Mutations in a minibinder against a HigA2-like helix-turn-helix protein

An arginine at the end of a helix, followed by a short loop bearing a second arginine, marks the site on the target, a HigA2-like helix-turn-helix domain-containing protein from Caudoviricetes. The site also takes in a hydrophobic patch near the N-terminus. All structures here are predictions, and every outcome is calculated from them rather than measured.

Target sequence: MSNNLYDLFEEDPTKASLLQVKAHVAIVIIQHVRASGLSQAEVGRLAKLTQPRVSELMRGRLHLFSLQALLNFAHRIGVPTNSACDGIQHVLRLG

Starting binder, 94 residues: MKSLVEELEEIAEKILKFVRENPNISISIVIVTVADLIYRFFEKSDDKEALLEVFEKLLKRLEEVFDEQGKKESKDDKEFIDDIIEDLKKELLR

Predicted structure:
């Protein structure tokens, strides 16, 4: 049995798997930003994104971001490489 | 024929069953996935107030499931949820 909640409402299993990867990466990013204590404006300056764009990510509006955009974001704000990889490896190893 | 509100209600029941059956899934994953789901439904529906009611009920029921599993939502999880609900309420007023 898969631990992928997206299977419950996404009929395309390839798309459901991608969404699961994005969710795991997004959680790493969100947790990193919250632990940093940086404001969304400060995060925007680091990531070279507008504050509204940062707000969308921090609220989990993941359909607005590609996986590549999330990984670029993670890199720019200093998310450790092993933390981002753990999210991806978890999803890929499971299916 | 099903409305989007009815579709979300059915998915919500499936989510609750899935989470009960899979206690190894972290609270954060459940919450982020459910948030992604509600934003997708909000974009598609004219009945946003009813969708928000279903979403709030689902979040309360998920908290009950986590309590049954001996889990507790972190401060960060609760703030994330509060931010999403506030965000959705602003969309209702647009």
């Amino acid at each position: 049995m898969s631990n992928n909640l997206y299977d419950l409402f996404e009929e395309d299993p390839t798309k459901a798997s991608l969404l699961q990867v994005k969710a795991h990466v997004a959680i790493v990013i969100i947790q990193h930003v919250r632990a940093s204590g940086l404001s969304q404006a400060e995060v925007g300056r680091l990531a070279k994104l507008t504050q509204p764009r940062v707000s969308e990510l921090m609220r989990g509006r993941l359909h607005l971001f590609s996986l590549q955009a999330l990984l670029n974001f993670a890199h720019r704000i200093g998310v450790p490489t092993n933390s981002a990889c753990d999210g991806i490896q978890h999803v890929l190893r499971l299916g | 024929m099903k409305s989007l509100v009815e579709e979300l209600e059915e998915i919500a029941e499936k989510i609750l069953k899935f989470v009960r059956e899979n206690p190894n899934i972290s609270i954060s994953i459940v919450i982020v996935t459910v948030a992604d789901l509600i934003y997708r439904f909000f974009e598609k529906s004219d009945d946003k107030e009813a969708l928000l009611e279903v979403f709030e009920k689902l979040l309360k029921r998920l908290e009950e499931v986590f309590d049954e599993q001996g889990k507790k939502e972190s401060k960060d999880d609760k703030e994330f949820i509060d931010d999403i609900i506030e965000d959705l309420k602003k969309e209702l007023l647009r």

The binder's helix 1 lies against target Leu5, Leu8 and Phe9. Helix 2 crosses the middle of the site, from target Ile27 past Tyr6 to His63, and helix 4 presents acidic side chains to target Arg34, Arg59 and Arg61. Each step mutates the parent, the best binder so far, and is compared with it.

The first step, E43D+R94Q, leaves the ranking about where it was. Binder Glu43 in helix 2 packs against target His63 and hydrogen-bonds to it, whereas the shorter aspartate only grazes His63 and Arg61. Loop position 94 has no stable contact with either residue. The His63 bond appears dispensable, although a new salt bridge from binder Arg40 to target Glu10 may compensate. The parent is retained.

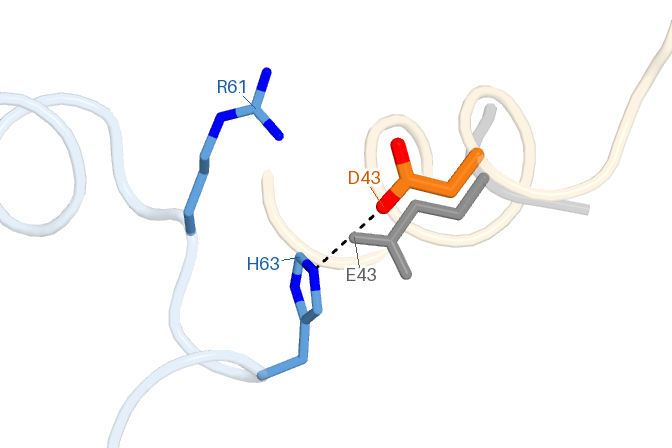
E43D beside target Arg61 and His63, with the old side chain gray, the new one orange and target residues blue. In every panel, a dashed line is a polar contact in that particular model; only those that persist from model to model count as bonds in the text.

With Y39K+K90P, predicted affinity falls sharply. Binder Tyr39 in helix 2 hydrogen-bonds to the backbone of target Arg59 and lies against Gly60, Arg61 and His63. Lysine keeps only Arg61, where it brings two positive charges together. Proline removes the binder's Lys90 from an unfavorable position near target Arg59, but probably disturbs helix 4, and binder Glu91 loses its salt bridge to Arg61. Either mutation could be responsible, and both are dropped.

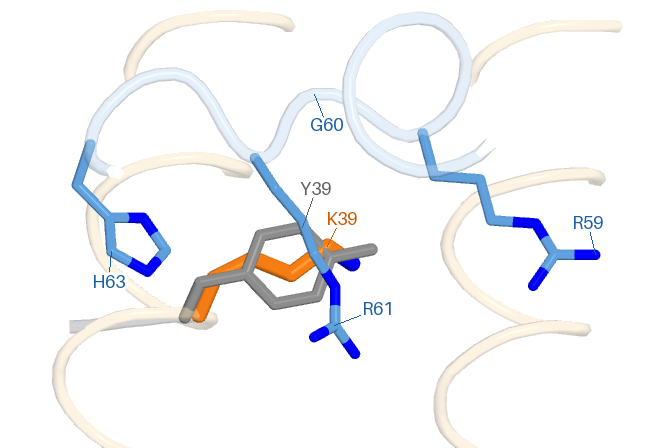
Y39K with target Arg59, Gly60, Arg61 and His63.

D36R+R40M is strongly disfavored by the calculation. Binder Asp36, midway along helix 2, hydrogen-bonds to target Tyr6. Arginine reaches Tyr6 and His63 without making that bond, and binder Glu43 loses its hold on His63. Met40 ends a like-charge approach to target Lys15 but hardly meets Phe9. A long cation may fit poorly at position 36, though the two mutations are not separated.

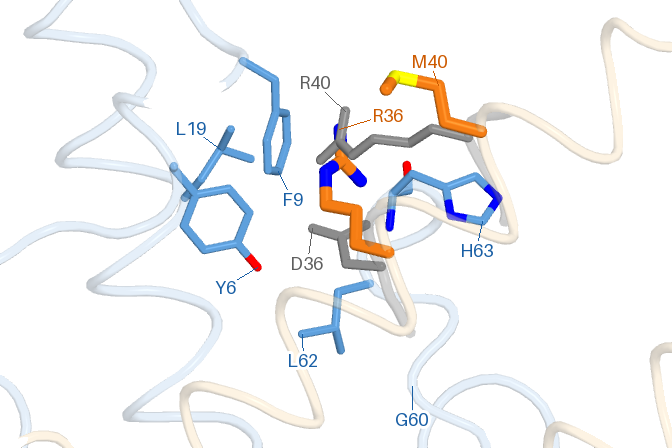
D36R+R40M with target Tyr6, Phe9, Leu62 and His63.

I29L+E91G makes no appreciable difference to the ranking. Leucine at binder position 29 in helix 2 rests on target His24 and Ile27, just as isoleucine does. Gly91 gives up helix 4's salt bridge to target Arg61, and Asp87 loses its own, but binder Glu43 pairs with that arginine instead. This exchange of acidic partners may explain the tolerance. The parent stands.

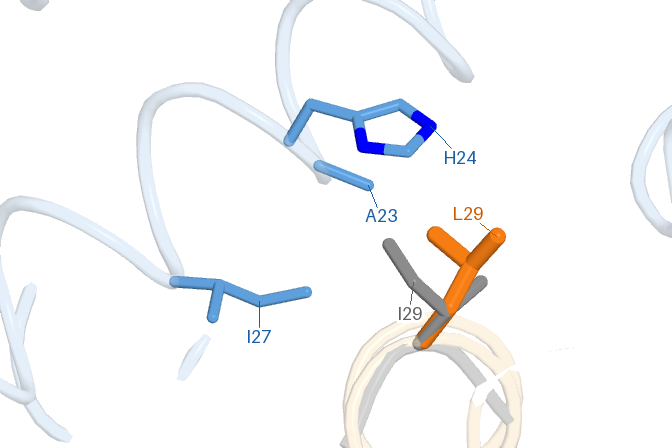
I29L with target Ala23, His24 and Ile27.

N24V+Y39H also ranks level with the parent and is not carried forward. Binder loop position 24 only brushes target Asn3, before and after. His39 preserves the hydrogen bond to the target's Arg59 backbone and the packing on Arg61, while losing Gly60 and His63. A smaller ring seems sufficient here.

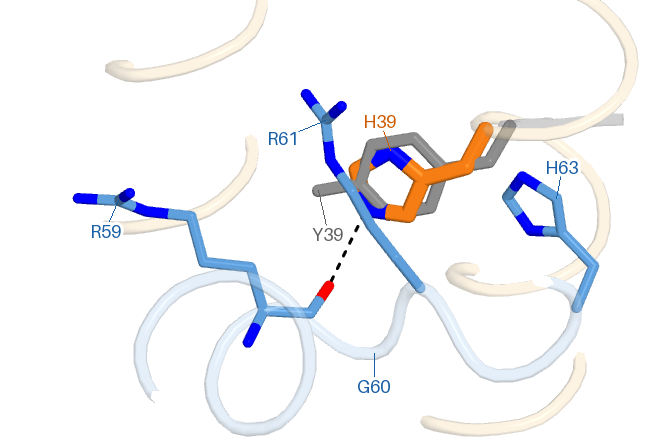
Y39H with target Arg59, Gly60, Arg61 and His63.

For I29T+T33V, predicted affinity is essentially unchanged, and the parent stays. Binder Thr29 keeps target Ile27 but loses His24. At position 33, a turn further along helix 2, valine contacts target Leu5, Tyr6 and Phe9, as threonine does. The two have similar branched shapes, suggesting that fit matters more in this hydrophobic patch than the hydroxyl group.

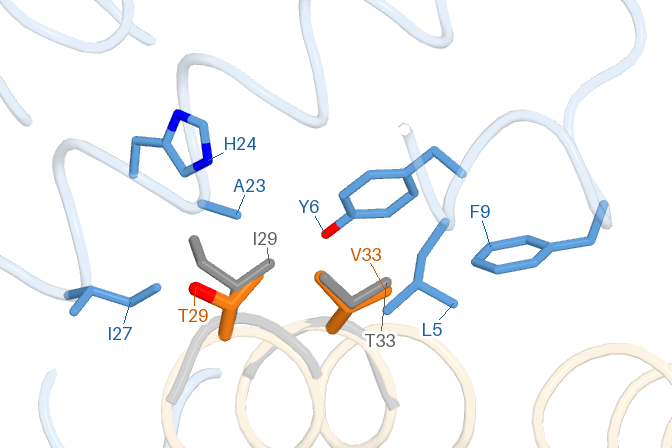
I29T+T33V with target Leu5, Tyr6, Phe9, His24 and Ile27.

T33L+K90D ranks far worse. Binder Leu33 retains target Leu5 and Tyr6 but trades Phe9 for Ala23, and binder Arg40 comes close to the like charge of target Lys22. Asp90 removes the repulsion near target Arg59 without forming a steady contact. Since valine is tolerated at position 33, the larger leucine may displace helix 2, but a cost from Asp90 cannot be excluded. Neither is kept.

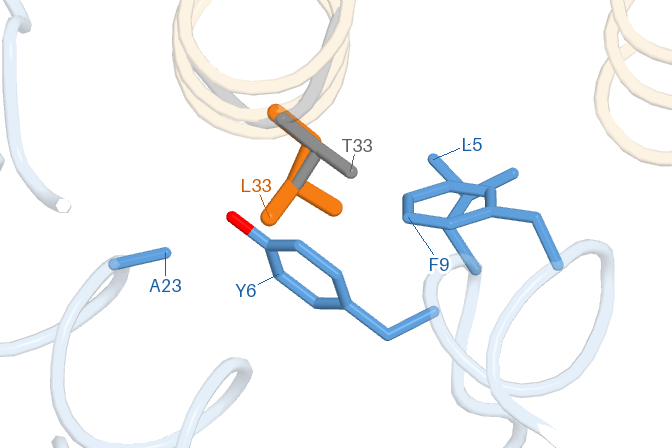
T33L with target Leu5, Tyr6, Phe9 and Ala23.

Predicted affinity rises with F18A+S28D, which becomes the parent. Binder Phe18 in helix 1 covers target Asn3, Asn4, Leu5 and Leu8, while alanine scarcely reaches the two leucines. Asp28 in helix 2 keeps serine's contact with target Ile27 and adds a hydrogen bond to Gln31. Elsewhere, binder Val19 meets target Leu5, and Asp36 bonds to the target's Leu62 backbone, although Tyr39 loses its backbone bond. Removing the bulky ring may let the helices settle differently, but neither mutation can be credited alone.

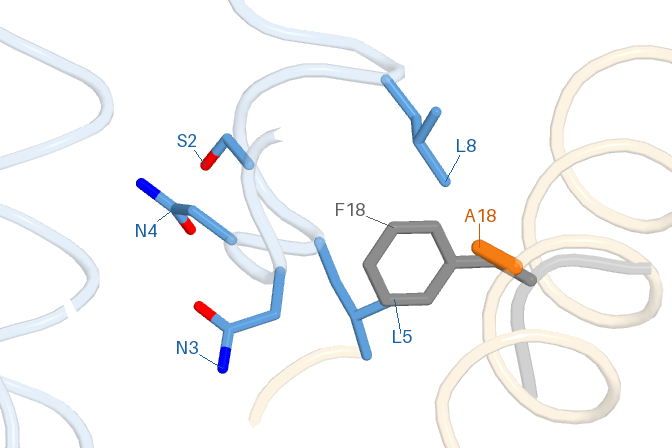
F18A with target Asn3, Asn4, Leu5 and Leu8.

N22D+Y39F ranks about the same as this new parent and is set aside. Binder Asp22, in a loop, comes only lightly against target Ser2 and Asn3. Tyr39 now packs on target Arg59 and Arg61, and phenylalanine shifts to Gly60, Arg61 and His63. The ring therefore seems to matter more than its hydroxyl.

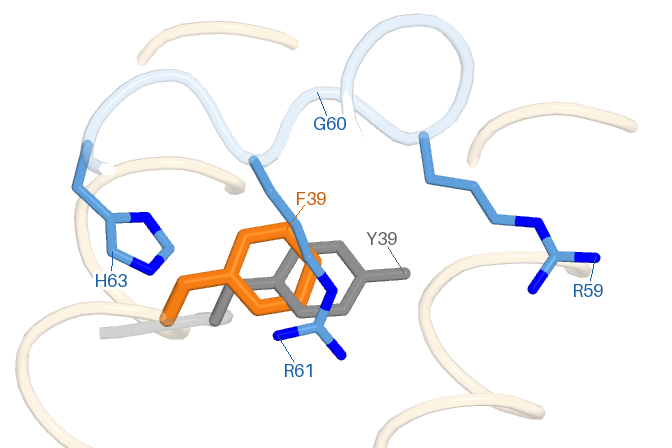
Y39F with target Arg59, Gly60, Arg61 and His63.

The calculation shows no preference between I29Q+L37T and the parent, which remains. Binder Gln29 holds target His24 and Ile27 but releases Ala23. In helix 2, Thr37 still meets target Phe9, as leucine does. Both positions apparently accept a more polar side chain.

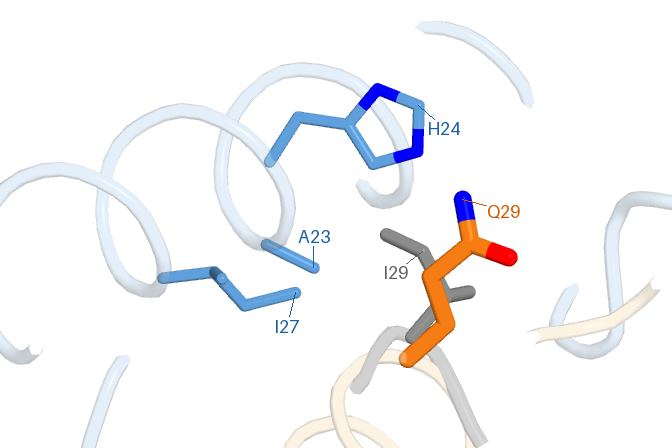
I29Q with target Ala23, His24 and Ile27.

I29T+I31L is favored by the calculation and is adopted as the parent. Binder Thr29 gives up target Ala23 and His24 and barely reaches Ile27, while position 31, also in helix 2, has no steady target contact as either residue. The gains lie in helix 4, where Asp83 forms a salt bridge with target Arg59 and Ile84 packs against it. The local contacts do not explain the result. I29T was neutral alongside T33V, so Leu31 may adjust the binder's internal packing, but it is not tested alone.

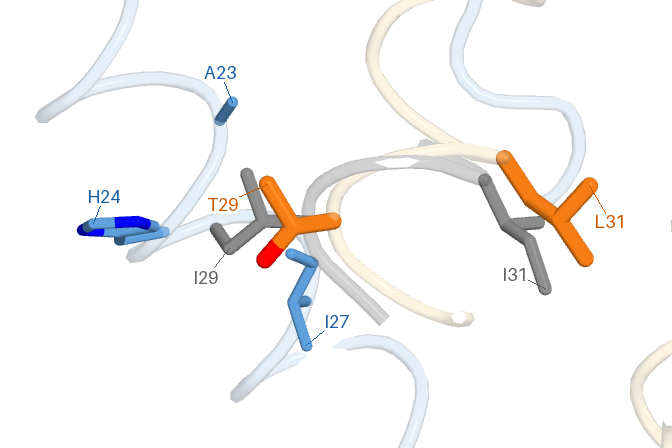
I29T+I31L with target Ala23, His24 and Ile27.

Predicted affinity falls with V32L+F80Y. Binder Val32 in helix 2 sits on target Ala23 and Ile27, and leucine extends to Gly60 and Leu62 as well. In helix 4, Tyr80 gains a hydrogen bond to the target's Arg59 backbone but loses phenylalanine's contact with Met58. Binder Asp76 also loses a backbone bond to target Arg34. The added bulk may crowd the interface despite the new contacts, and the pair is discarded.

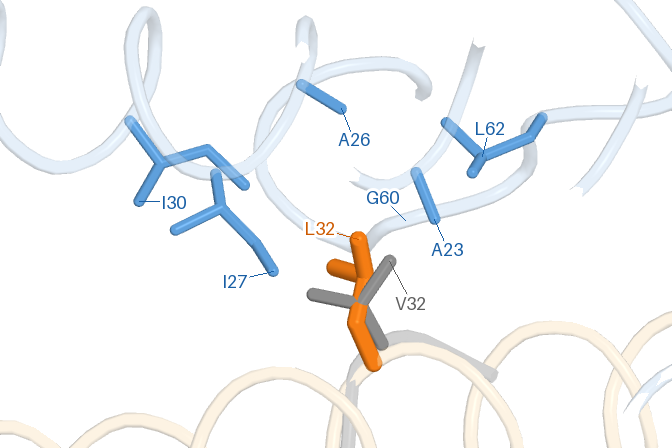
V32L with target Ala23, Ile27, Gly60 and Leu62.

N22Q+N24Q leaves predicted affinity much as it was. Neither of these binder loop asparagines has a lasting target contact, whereas Gln22 hydrogen-bonds to the backbone of target Ser2 and Gln24 to Asn3. Such bonds at a probably flexible, solvent-exposed terminus may gain little over bonds to water. The parent is unchanged.

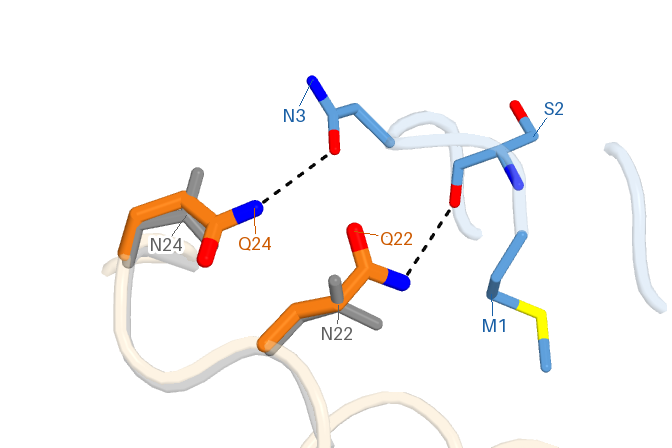
N22Q+N24Q with target Met1, Ser2 and Asn3.

D28T+V32N ranks much worse than the parent. Binder Thr28 stays on target Ile27 but loses the hydrogen bond to Gln31. Asn32 also keeps Ile27 but loses Ala23, placing a polar amide against a nonpolar surface, which is plausibly costly. The salt bridges from binder Glu43 to target Arg61 and from Asp83 to Arg59 disappear too. Both mutations are rejected.

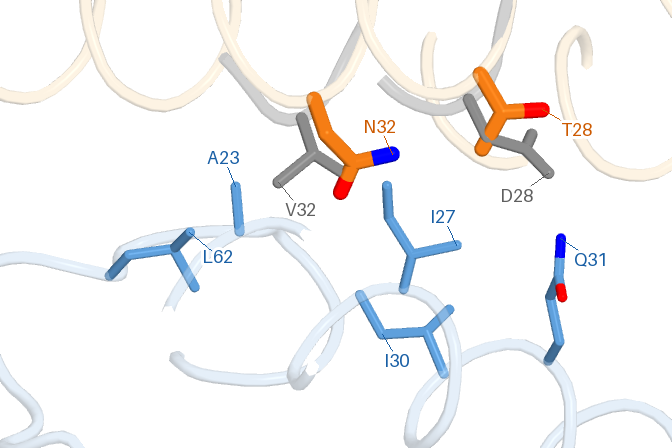
D28T+V32N with target Ala23, Ile27, Ile30 and Gln31.

T33V+L37V neither gains nor loses rank to any clear extent, so the parent is kept. Binder Val33 contacts target Leu5 and Tyr6 but no longer Phe9, which Val37 still touches. Valine is again tolerated at position 33. Because it loses Phe9 here without penalty, that loss alone is unlikely to explain the earlier result with Leu33.

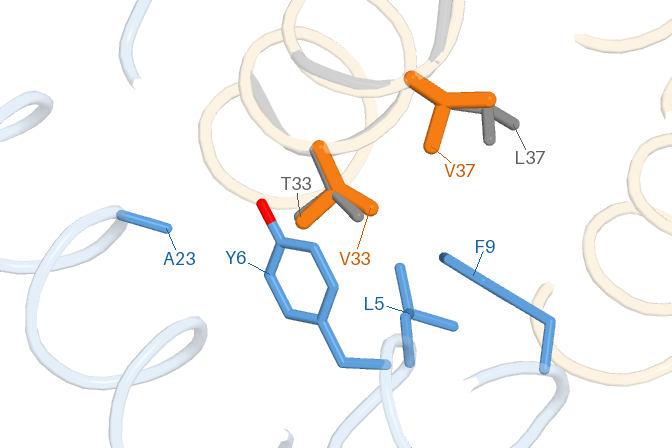
T33V+L37V with target Leu5, Tyr6, Phe9 and Ala23.

N24S+Y39A is disfavored by the calculation and is dropped. Binder Ser24 makes only a glancing contact with target Asn3. Ala39 retains target Arg61 but not Arg59, and binder Asp83 loses both its packing and its salt bridge with Arg59. Position 24 accepts other substitutions, and histidine and phenylalanine are tolerated at 39, so the missing ring is the likelier cause.

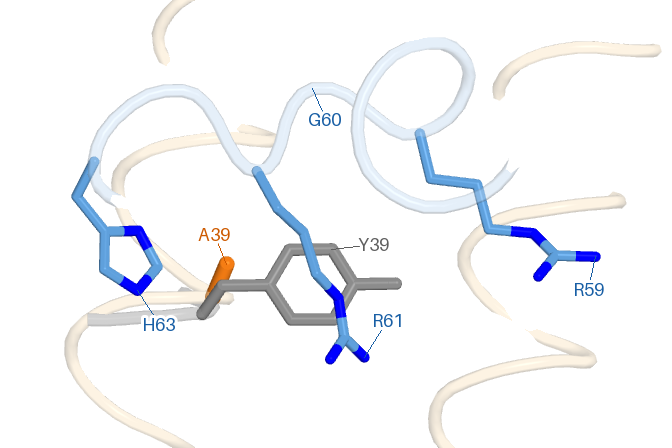
Y39A with target Arg59, Gly60, Arg61 and His63.

I25Y+D28S ranks on a par with the parent and does not replace it. Binder Tyr25, in the loop before helix 2, keeps isoleucine's contacts with target Asn3 and Leu5 and adds a hydrogen bond to the Asn3 backbone. Ser28 packs on target Ile27 and bonds to Gln31, as aspartate does, suggesting that a negative charge is not required there.

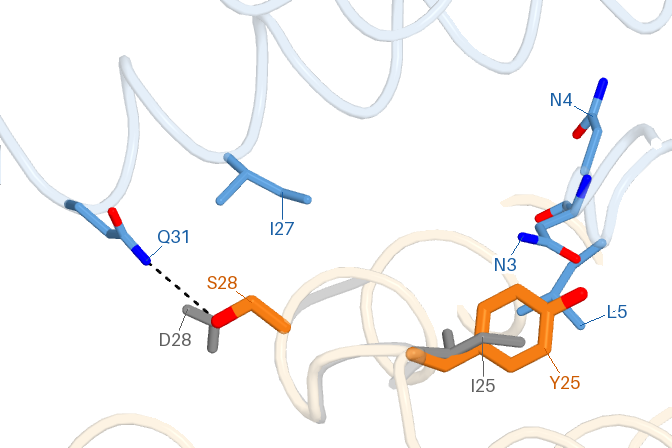
I25Y+D28S with target Asn3, Leu5, Ile27 and Gln31.

The best design overall carries F18A+S28D+I29T+I31L. It ranks better than the starting binder, and its interface is predicted with confidence.

Final binder: MKSLVEELEEIAEKILKAVRENPNISIDTVLVTVADLIYRFFEKSDDKEALLEVFEKLLKRLEEVFDEQGKKESKDDKEFIDDIIEDLKKELLR

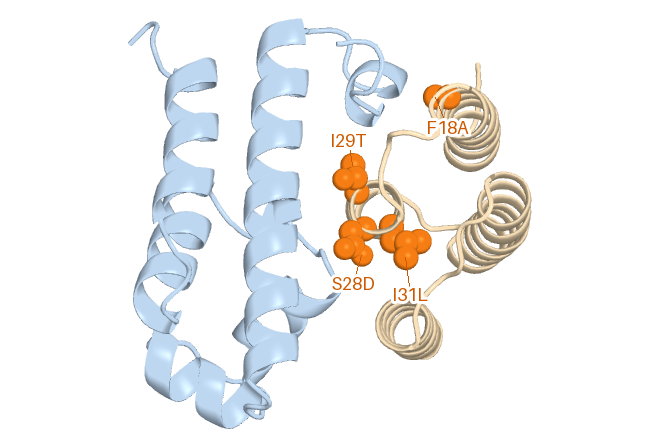
The final complex, with the target pale blue, the binder pale orange and the side chains that differ from the start as orange spheres.

Because the mutations come in pairs, the preferences at individual positions are inferences. The predictions favor an interface carried by binder helix 2: a compact nonpolar valine at 32 against target Ala23 and Ile27, threonine or valine at 33 against Leu5 and Tyr6, aspartate at 36 bonding to Tyr6, and a ring at 39 against the Arg61 loop. Aspartate or serine at 28 can bond to target Gln31. In helix 4, the best design keeps Phe80 on target Met58 and Arg59, with Asp83 and Asp87 pairing with Arg59. It also has alanine at 18 and leucine at 31, while binder positions 22, 24, 29 and 37 tolerate variety.

The calculation disfavors designs with a positive charge at binder position 36 or 39, alanine at 39, leucine at 32 or 33, or asparagine at 32. Tyr80, Pro90 and Asp90 occur only in lower-ranked pairs and also warrant caution. Extra hydrogen bonds to the target's N-terminus bring no predicted gain.